# Side-chain changes in a nanobody directed at a phosphopantetheine attachment domain

The target was a phosphopantetheine attachment domain protein from Coriobacteriales.

Target sequence: MDEIKEQVRDMLQEILPDVDIDNTDDLVGSGAIDSMTSIMLVSAIEDEFEVRVSPLEMTPDNFASVDSIAALIERLLDE

Starting nanobody, numbered sequentially along the chain: EVQLVESGGGLVQAGGSLRLFCAASGFTVSDYDIAWLRQAPGKRREWVALINDGGRTFYADSVKDRFTISRDNAKNTVSLQMNSLKPEDTAIYFCARIEGIEPDLWGQGTQVTVSS

In silico complex, binder last:
Amino acid sequence: MDEIKEQVRDMLQEILPDVDIDNTDDLVGSGAIDSMTSIMLVSAIEDEFEVRVSPLEMTPDNFASVDSIAALIERLLDE
Amino acid sequence: EVQLVESGGGLVQAGGSLRLFCAASGFTVSDYDIAWLRQAPGKRREWVALINDGGRTFYADSVKDRFTISRDNAKNTVSLQMNSLKPEDTAIYFCARIEGIEPDLWGQGTQVTVSS
Repeated sequence: MDEIKEQVRDMLQEILPDVDIDNTDDLVGSGAIDSMTSIMLVSAIEDEFEVRVSPLEMTPDNFASVDSIAALIERLLDE
Repeated sequence: EVQLVESGGGLVQAGGSLRLFCAASGFTVSDYDIAWLRQAPGKRREWVALINDGGRTFYADSVKDRFTISRDNAKNTVSLQMNSLKPEDTAIYFCARIEGIEPDLWGQGTQVTVSS
């Protein structure tokens, strides 16, 4: 879990260099993540963890934070 | 009524080309982010390409340099030009309207079959 969170944070900082990830409470609701950057993040996740992220997983709750994104990844790895 | 309708699918030999169309009714495509997705038999639906409301585009690595997404505002359509097709591109192709990060409107899909 902690390693996954570190990797997610690194991906987010690369994709969103102008966003303070640690001080943004809701990445989707704040507009920090939009459709383009969410797909870039999904592509990075699929490559790094060798999982498939269905478009149905693209919800504000799943992508709101490093913690929620890491939880999604862990769930997909257990499938 | 708000809907998306895909067309242009068919059977094509490997190395061939197809152009898919996504026709929108009840809304203006240039006001939204529009994506193409695909679902191969036994696999989850995956992202193929996206065009945002500003005209920026994104492509999955597996289709980059082979596929081109474009928008025709006069016809209220989004299209996907698919070149150098491979058997691995065989899938049902869907277009979707994106609100925020979520697909909120889907077409019924169009079948693309690439034979070797």

All structures and outcomes below were computed by structure prediction, and none was measured in the laboratory.

## Design 1: G100P

The G100P variant was predicted to bind about as well as the starting design, which remained the baseline. Gly100, in CDR3, only grazed the target's Asp34 and Ser35, whereas proline rested against target Val28. Elsewhere, binder Arg56 gained contact with target Met36, while binder Arg45 and Ile101 lost contact with target Pro55 and Ile33, respectively. These gains and losses may have cancelled.

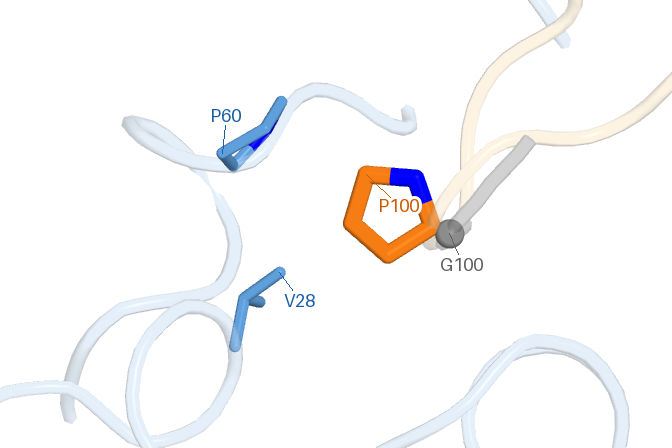
G100P beside target Val28 and Pro60, with the old side chain in gray, the new one in orange and target residues in blue. These views use one predicted model apiece and draw its polar contacts as dashes; the text counts only contacts that most of the models share.

## Design 2: L50S

Relative to the baseline, L50S was predicted to bind worse and was not retained. Leu50, in CDR2, lay against the target's Ser35, Met36 and Ile39. With serine, the complex could not be modelled reliably. A small, polar side chain probably left this largely hydrophobic patch of helix poorly covered.

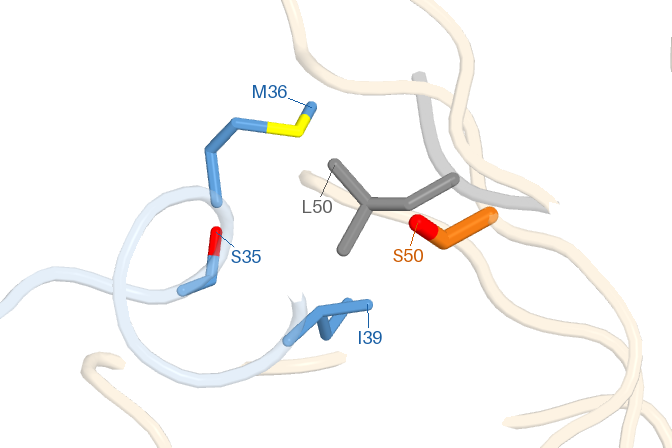
L50S with target Ser35, Met36 and Ile39.

## Design 3: D33Q

The D33Q form of the binder was expected to grip the target far less tightly and was set aside. Asp33, in CDR1, sat against target Ser35 and formed a hydrogen bond with it. The variant had no dependable binding orientation. Glutamine can also accept hydrogen bonds, but it is longer and uncharged, so the reach or charge of aspartate may have mattered.

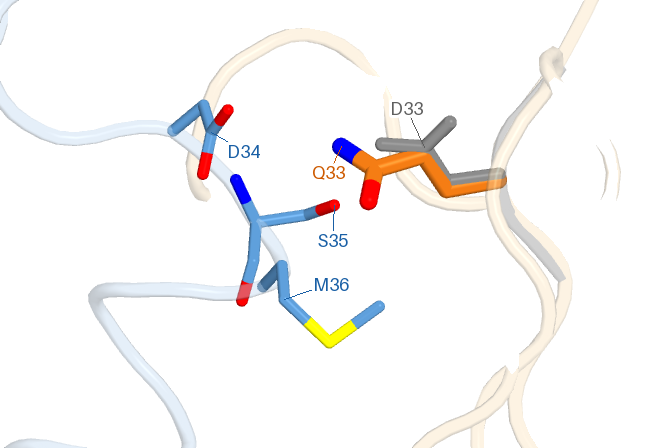
D33Q laid onto the earlier design's pose, with target Asp34, Ser35 and Met36.

## Design 4: I101L

Introducing I101L produced a steep decline in predicted binding, and the change was dropped. Ile101, in CDR3, nestled among the target's Val28, Ile33, Asp34, Ser38, Met58, Thr59 and Phe63. The leucine variant could not be placed with confidence. Leucine matches isoleucine in size and hydrophobicity but branches farther from the backbone, which suggested that this pocket was selective for shape.

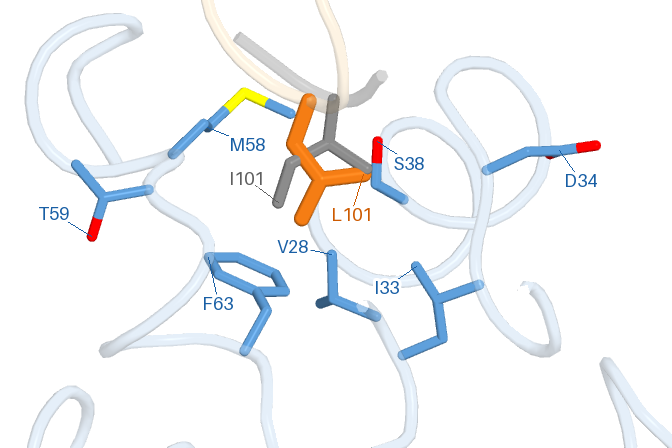
I101L among target Val28, Ile33, Asp34, Ser38, Met58, Thr59 and Phe63.

## Design 5: R56S

Following R56S, the complex showed essentially unchanged predicted binding, and the baseline stood. Arg56, in CDR2, only brushed target Met36. Serine made closer contact with that methionine, while binder Phe58 lost its own. The long, charged side chain therefore appeared dispensable here.

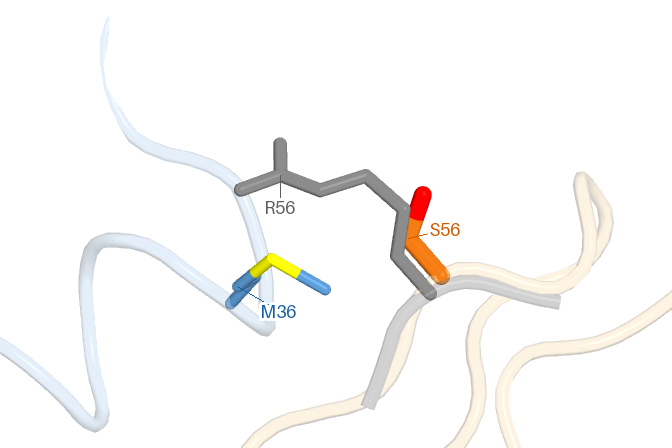
R56S beside target Met36.

## Design 6: D33L and F58Y

The variant carrying D33L and F58Y was predicted to bind far worse and was discarded. Its position on the target was uncertain. Leucine could not reproduce the hydrogen bond from binder Asp33 to target Ser35, and tyrosine added a hydroxyl where Phe58, in CDR2, had met the target's nonpolar Met36, Ile39 and Met40. The result agreed with the sensitivity of position 33 in Design 3, but the effect of F58Y could not be separated.

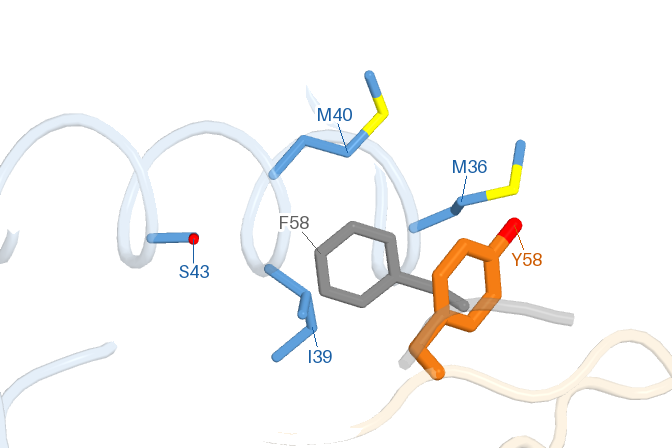
F58Y with target Met36, Ile39, Met40 and Ser43.

## Design 7: I101N

Relative to the baseline, I101N was expected to bind much more weakly and was not kept. No reliable arrangement of the complex emerged. Asparagine put a polar amide where isoleucine had contacted the target's Val28, Ile33, Met58 and Phe63. Burying that group would probably be costly, although Design 4 had indicated that hydrophobicity alone was insufficient.

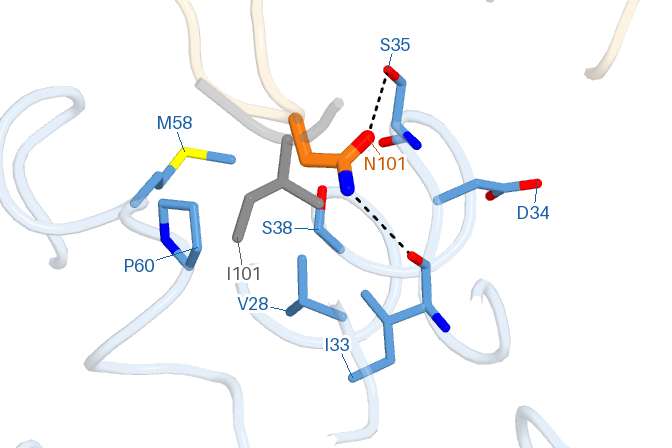
I101N with target Val28, Ile33, Asp34, Ser35, Ser38, Met58 and Pro60.

## Design 8: E102T and P103Y

The form bearing E102T and P103Y gripped the target more tightly in the prediction and became the baseline. In CDR3, Glu102 had leaned on the target's Thr59 and Pro60, whereas threonine formed a hydrogen bond to the backbone of target Met58. Pro103 had scarcely reached target Pro55 and Met58, and tyrosine settled against both.

Aromatic rings pair well with proline and methionine, and removing a negative charge may have helped against this acidic target. Neither change was tested alone, so the gain belonged to the pair.

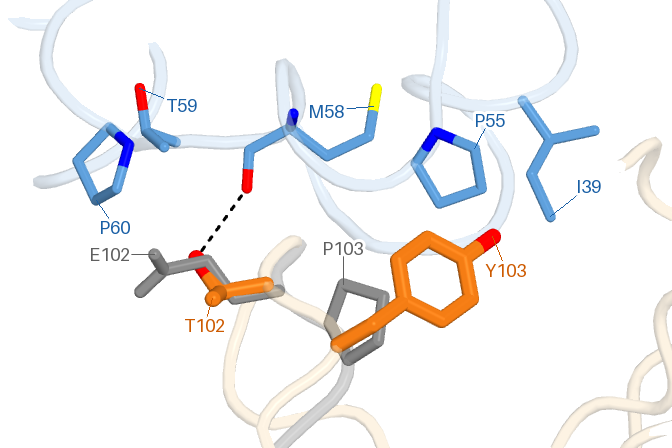
E102T and P103Y with target Ile39, Pro55, Met58, Thr59 and Pro60.

## Design 9: G100I

Introducing G100I gave no appreciable shift in predicted binding, so glycine stayed. Where glycine had only skimmed the target's Asp34 and Ser35, the backbone of Ile100 formed a hydrogen bond with the backbone of Ser35. The contacts did not explain why this bond brought no benefit.

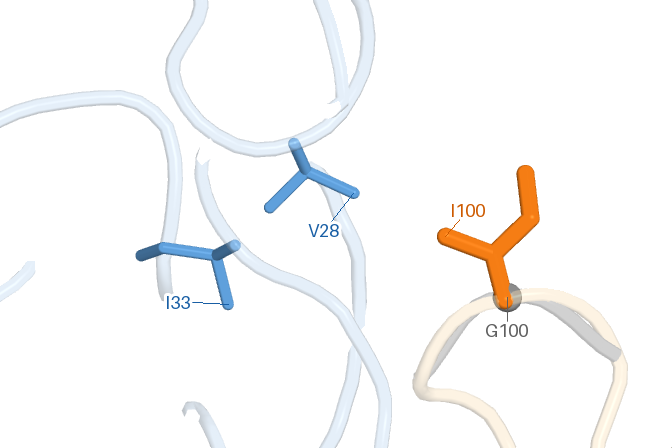
G100I beside target Val28 and Ile33.

## Design 10: L50Y and T102L

Following L50Y and T102L, the complex showed severely impaired predicted binding, and both changes were dropped. In this baseline, binder Leu50 contacted target Ile39, and binder Thr102 was hydrogen-bonded to the backbone of target Met58. The variant's pose was unreliable. Tyrosine may have crowded the target helix, and leucine lacked the hydroxyl that threonine offers for hydrogen bonding. Either could have been responsible.

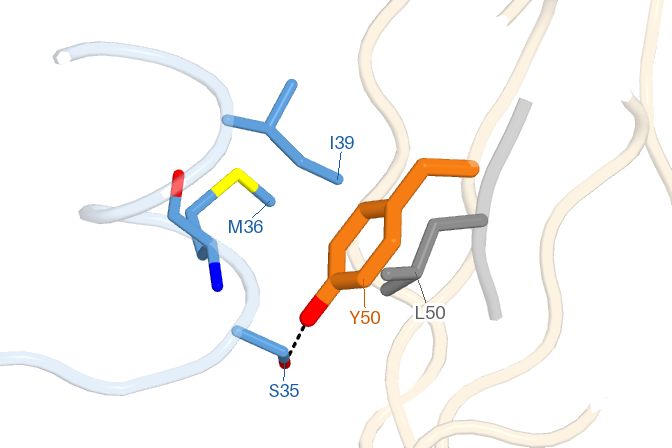
L50Y with target Ser35, Met36 and Ile39.

## Design 11: L50V and Y103L

The L50V and Y103L variant was predicted to bind far worse and was not carried forward. Valine kept the contact that Leu50 had made with target Ile39. Leu103 still reached target Pro55 but, unlike tyrosine, missed Met58.

The wider interface also shifted. Binder Trp47 and Phe58 gained contact with target Pro55 and Ile39, respectively, while binder Ile98, Ile101 and Trp106 lost contact with target Ser35, Ile33 and Pro55, in that order. Binder Asp61 also came near the like-charged target Asp47. The smaller side chains may have let the nanobody settle less favorably, although neither change could be singled out.

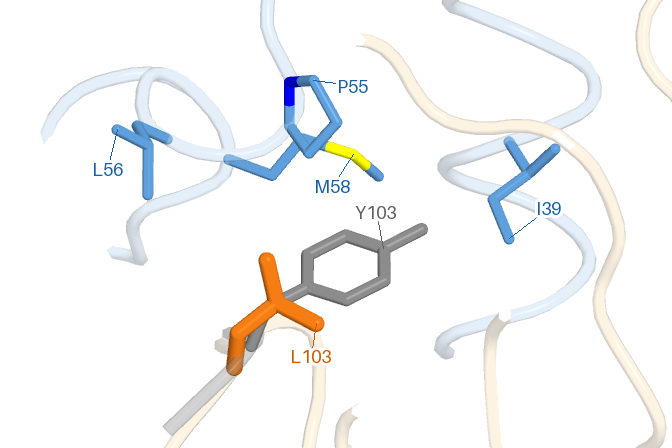
Y103L with target Ile39, Pro55, Leu56 and Met58.

## Design 12: I101Y

Relative to the baseline, I101Y was computed to bind far more weakly, and isoleucine was retained. The variant could not be positioned reliably. A tyrosine ring was probably too bulky for the pocket lined by the target's Val28, Ser38, Met58 and Phe63. Together with the leucine and asparagine results, this pointed to a need for both nonpolar character and a closely matched shape.

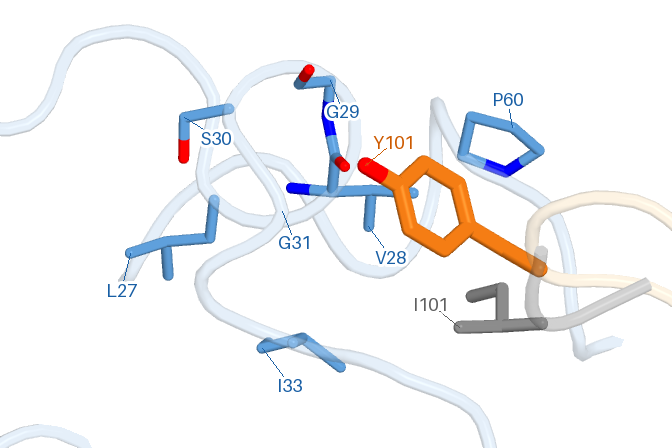
I101Y laid onto the earlier design's pose, with target Leu27, Val28, Gly29, Ser30, Gly31, Ile33 and Pro60.

## Design 13: F58L

The F58L form was predicted to hold the target more tightly and became the baseline. By this stage, binder Phe58 contacted only target Met36. Leucine reached both Met36 and Ile39, and binder Arg56 also closed in on Met36. A smaller, more flexible hydrophobic side chain may have fitted the helix surface better than the rigid ring did.

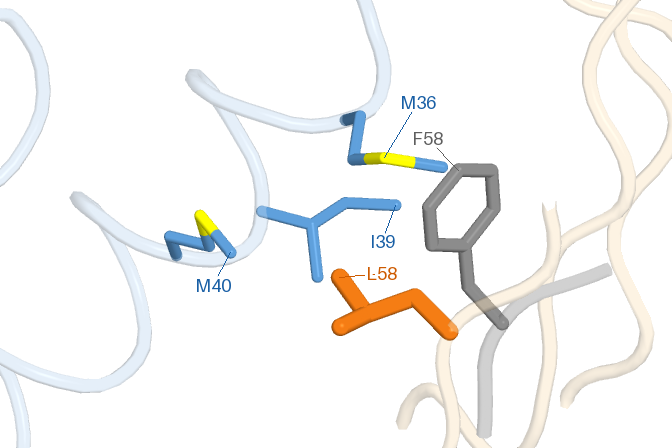
F58L with target Met36, Ile39 and Met40.

## Design 14: T57E

Introducing T57E left predicted binding about the same, and the change was not adopted. Thr57, in CDR2, made only glancing contact with target Met36, as did glutamate. The position probably lay too far toward the edge of the interface for the added charge to matter.

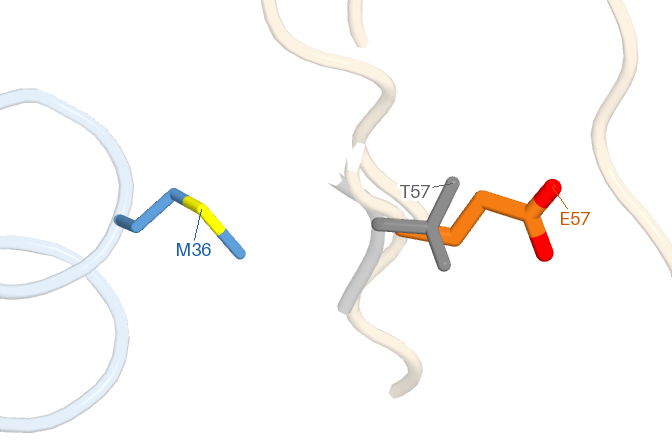
T57E near target Met36.

## Design 15: L50Y and Y103G

Following L50Y and Y103G, the modelled complex showed greatly impaired binding, and the baseline was kept. No trustworthy pose was obtained. Tyrosine added bulk where binder Leu50 had met the target's Ser35, Met36 and Ile39, while glycine removed the ring that had covered target Pro55 and Met58. L50Y was shared with Design 10, which cast suspicion on it, but each design carried another potentially damaging change.

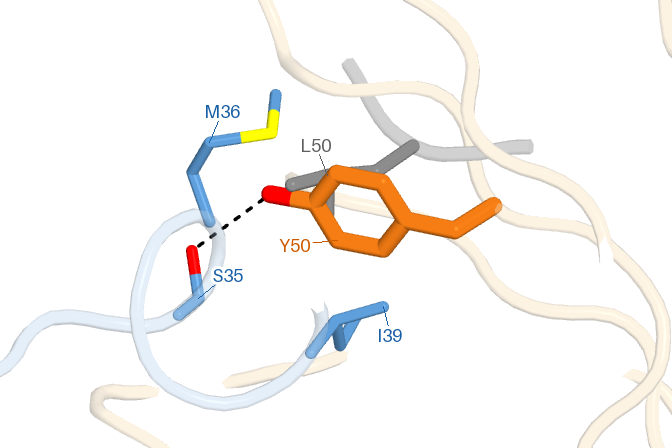
L50Y against target Ser35, Met36 and Ile39.

## Design 16: G100P

The G100P variant was predicted to bind better than the baseline and replaced it. Glycine's faint contact with the target's Asp34 and Ser35 gave way to a backbone hydrogen bond between Pro100 and Ser35. Binder Arg44 and Ile101 lost their close contact with target Arg52 and Ile33, respectively.

The hydrogen bond alone was an unlikely explanation, since Ile100 had formed it without benefit. G100P itself had been neutral in Design 1, before positions 58, 102 and 103 changed. Proline may have stiffened CDR3 in a shape that was useful only alongside those later changes.

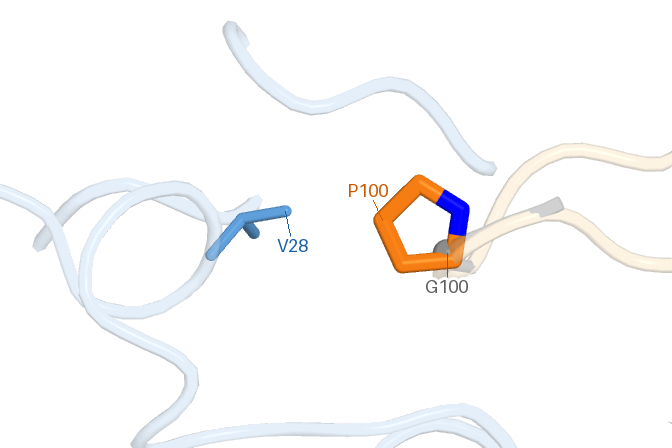
G100P beside target Val28.

## Overall best design

Design 16, carrying F58L, G100P, E102T and P103Y, was the best overall. It was predicted to bind far better than the starting nanobody, and its interface was modelled with confidence.

Final sequence: EVQLVESGGGLVQAGGSLRLFCAASGFTVSDYDIAWLRQAPGKRREWVALINDGGRTLYADSVKDRFTISRDNAKNTVSLQMNSLKPEDTAIYFCARIEPITYDLWGQGTQVTVSS

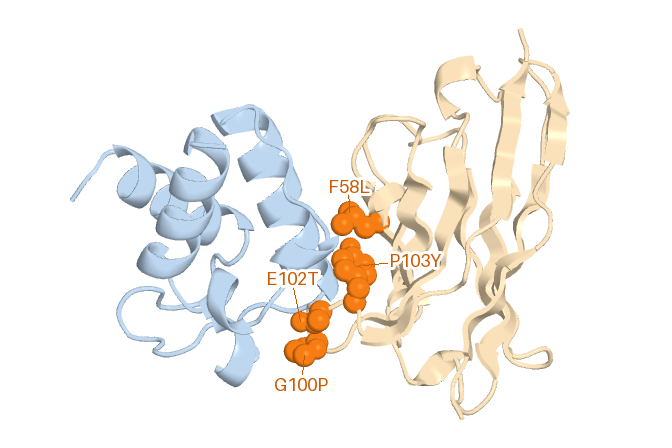
The whole final complex, with the target in pale blue, the binder in pale orange and side chains that differ from the start as orange spheres.

## What the predictions favored

The predictions favored isoleucine at binder position 101, filling the target pocket around Val28, Ser38, Met58 and Phe63, and aspartate at position 33, hydrogen-bonded to target Ser35. Every design that replaced either residue had far weaker predicted binding.

Over the target's Met36 and Ile39, medium-sized aliphatic side chains were preferred, with leucine at both binder positions 50 and 58. In CDR3, the favored combination was Thr102, bonded to the backbone of target Met58, and an aromatic Tyr103 over target Pro55 and Met58. Pro100 helped in the background that contained this pair and Leu58.

Framework contacts were present but untested: binder Leu37, Arg45 and Trp106 met target Pro55, binder Trp47 met target Ile39, and binder Arg44 formed a salt bridge with target Glu79. Binder positions 56 and 57 tolerated the changes tried.

The predictions argued against altering the shape or polarity of binder residue 101, replacing Asp33, or placing a small polar residue at position 50. Less directly, because the evidence came from paired changes, they also disfavored a bulky ring at position 50 and removal of the ring at position 103.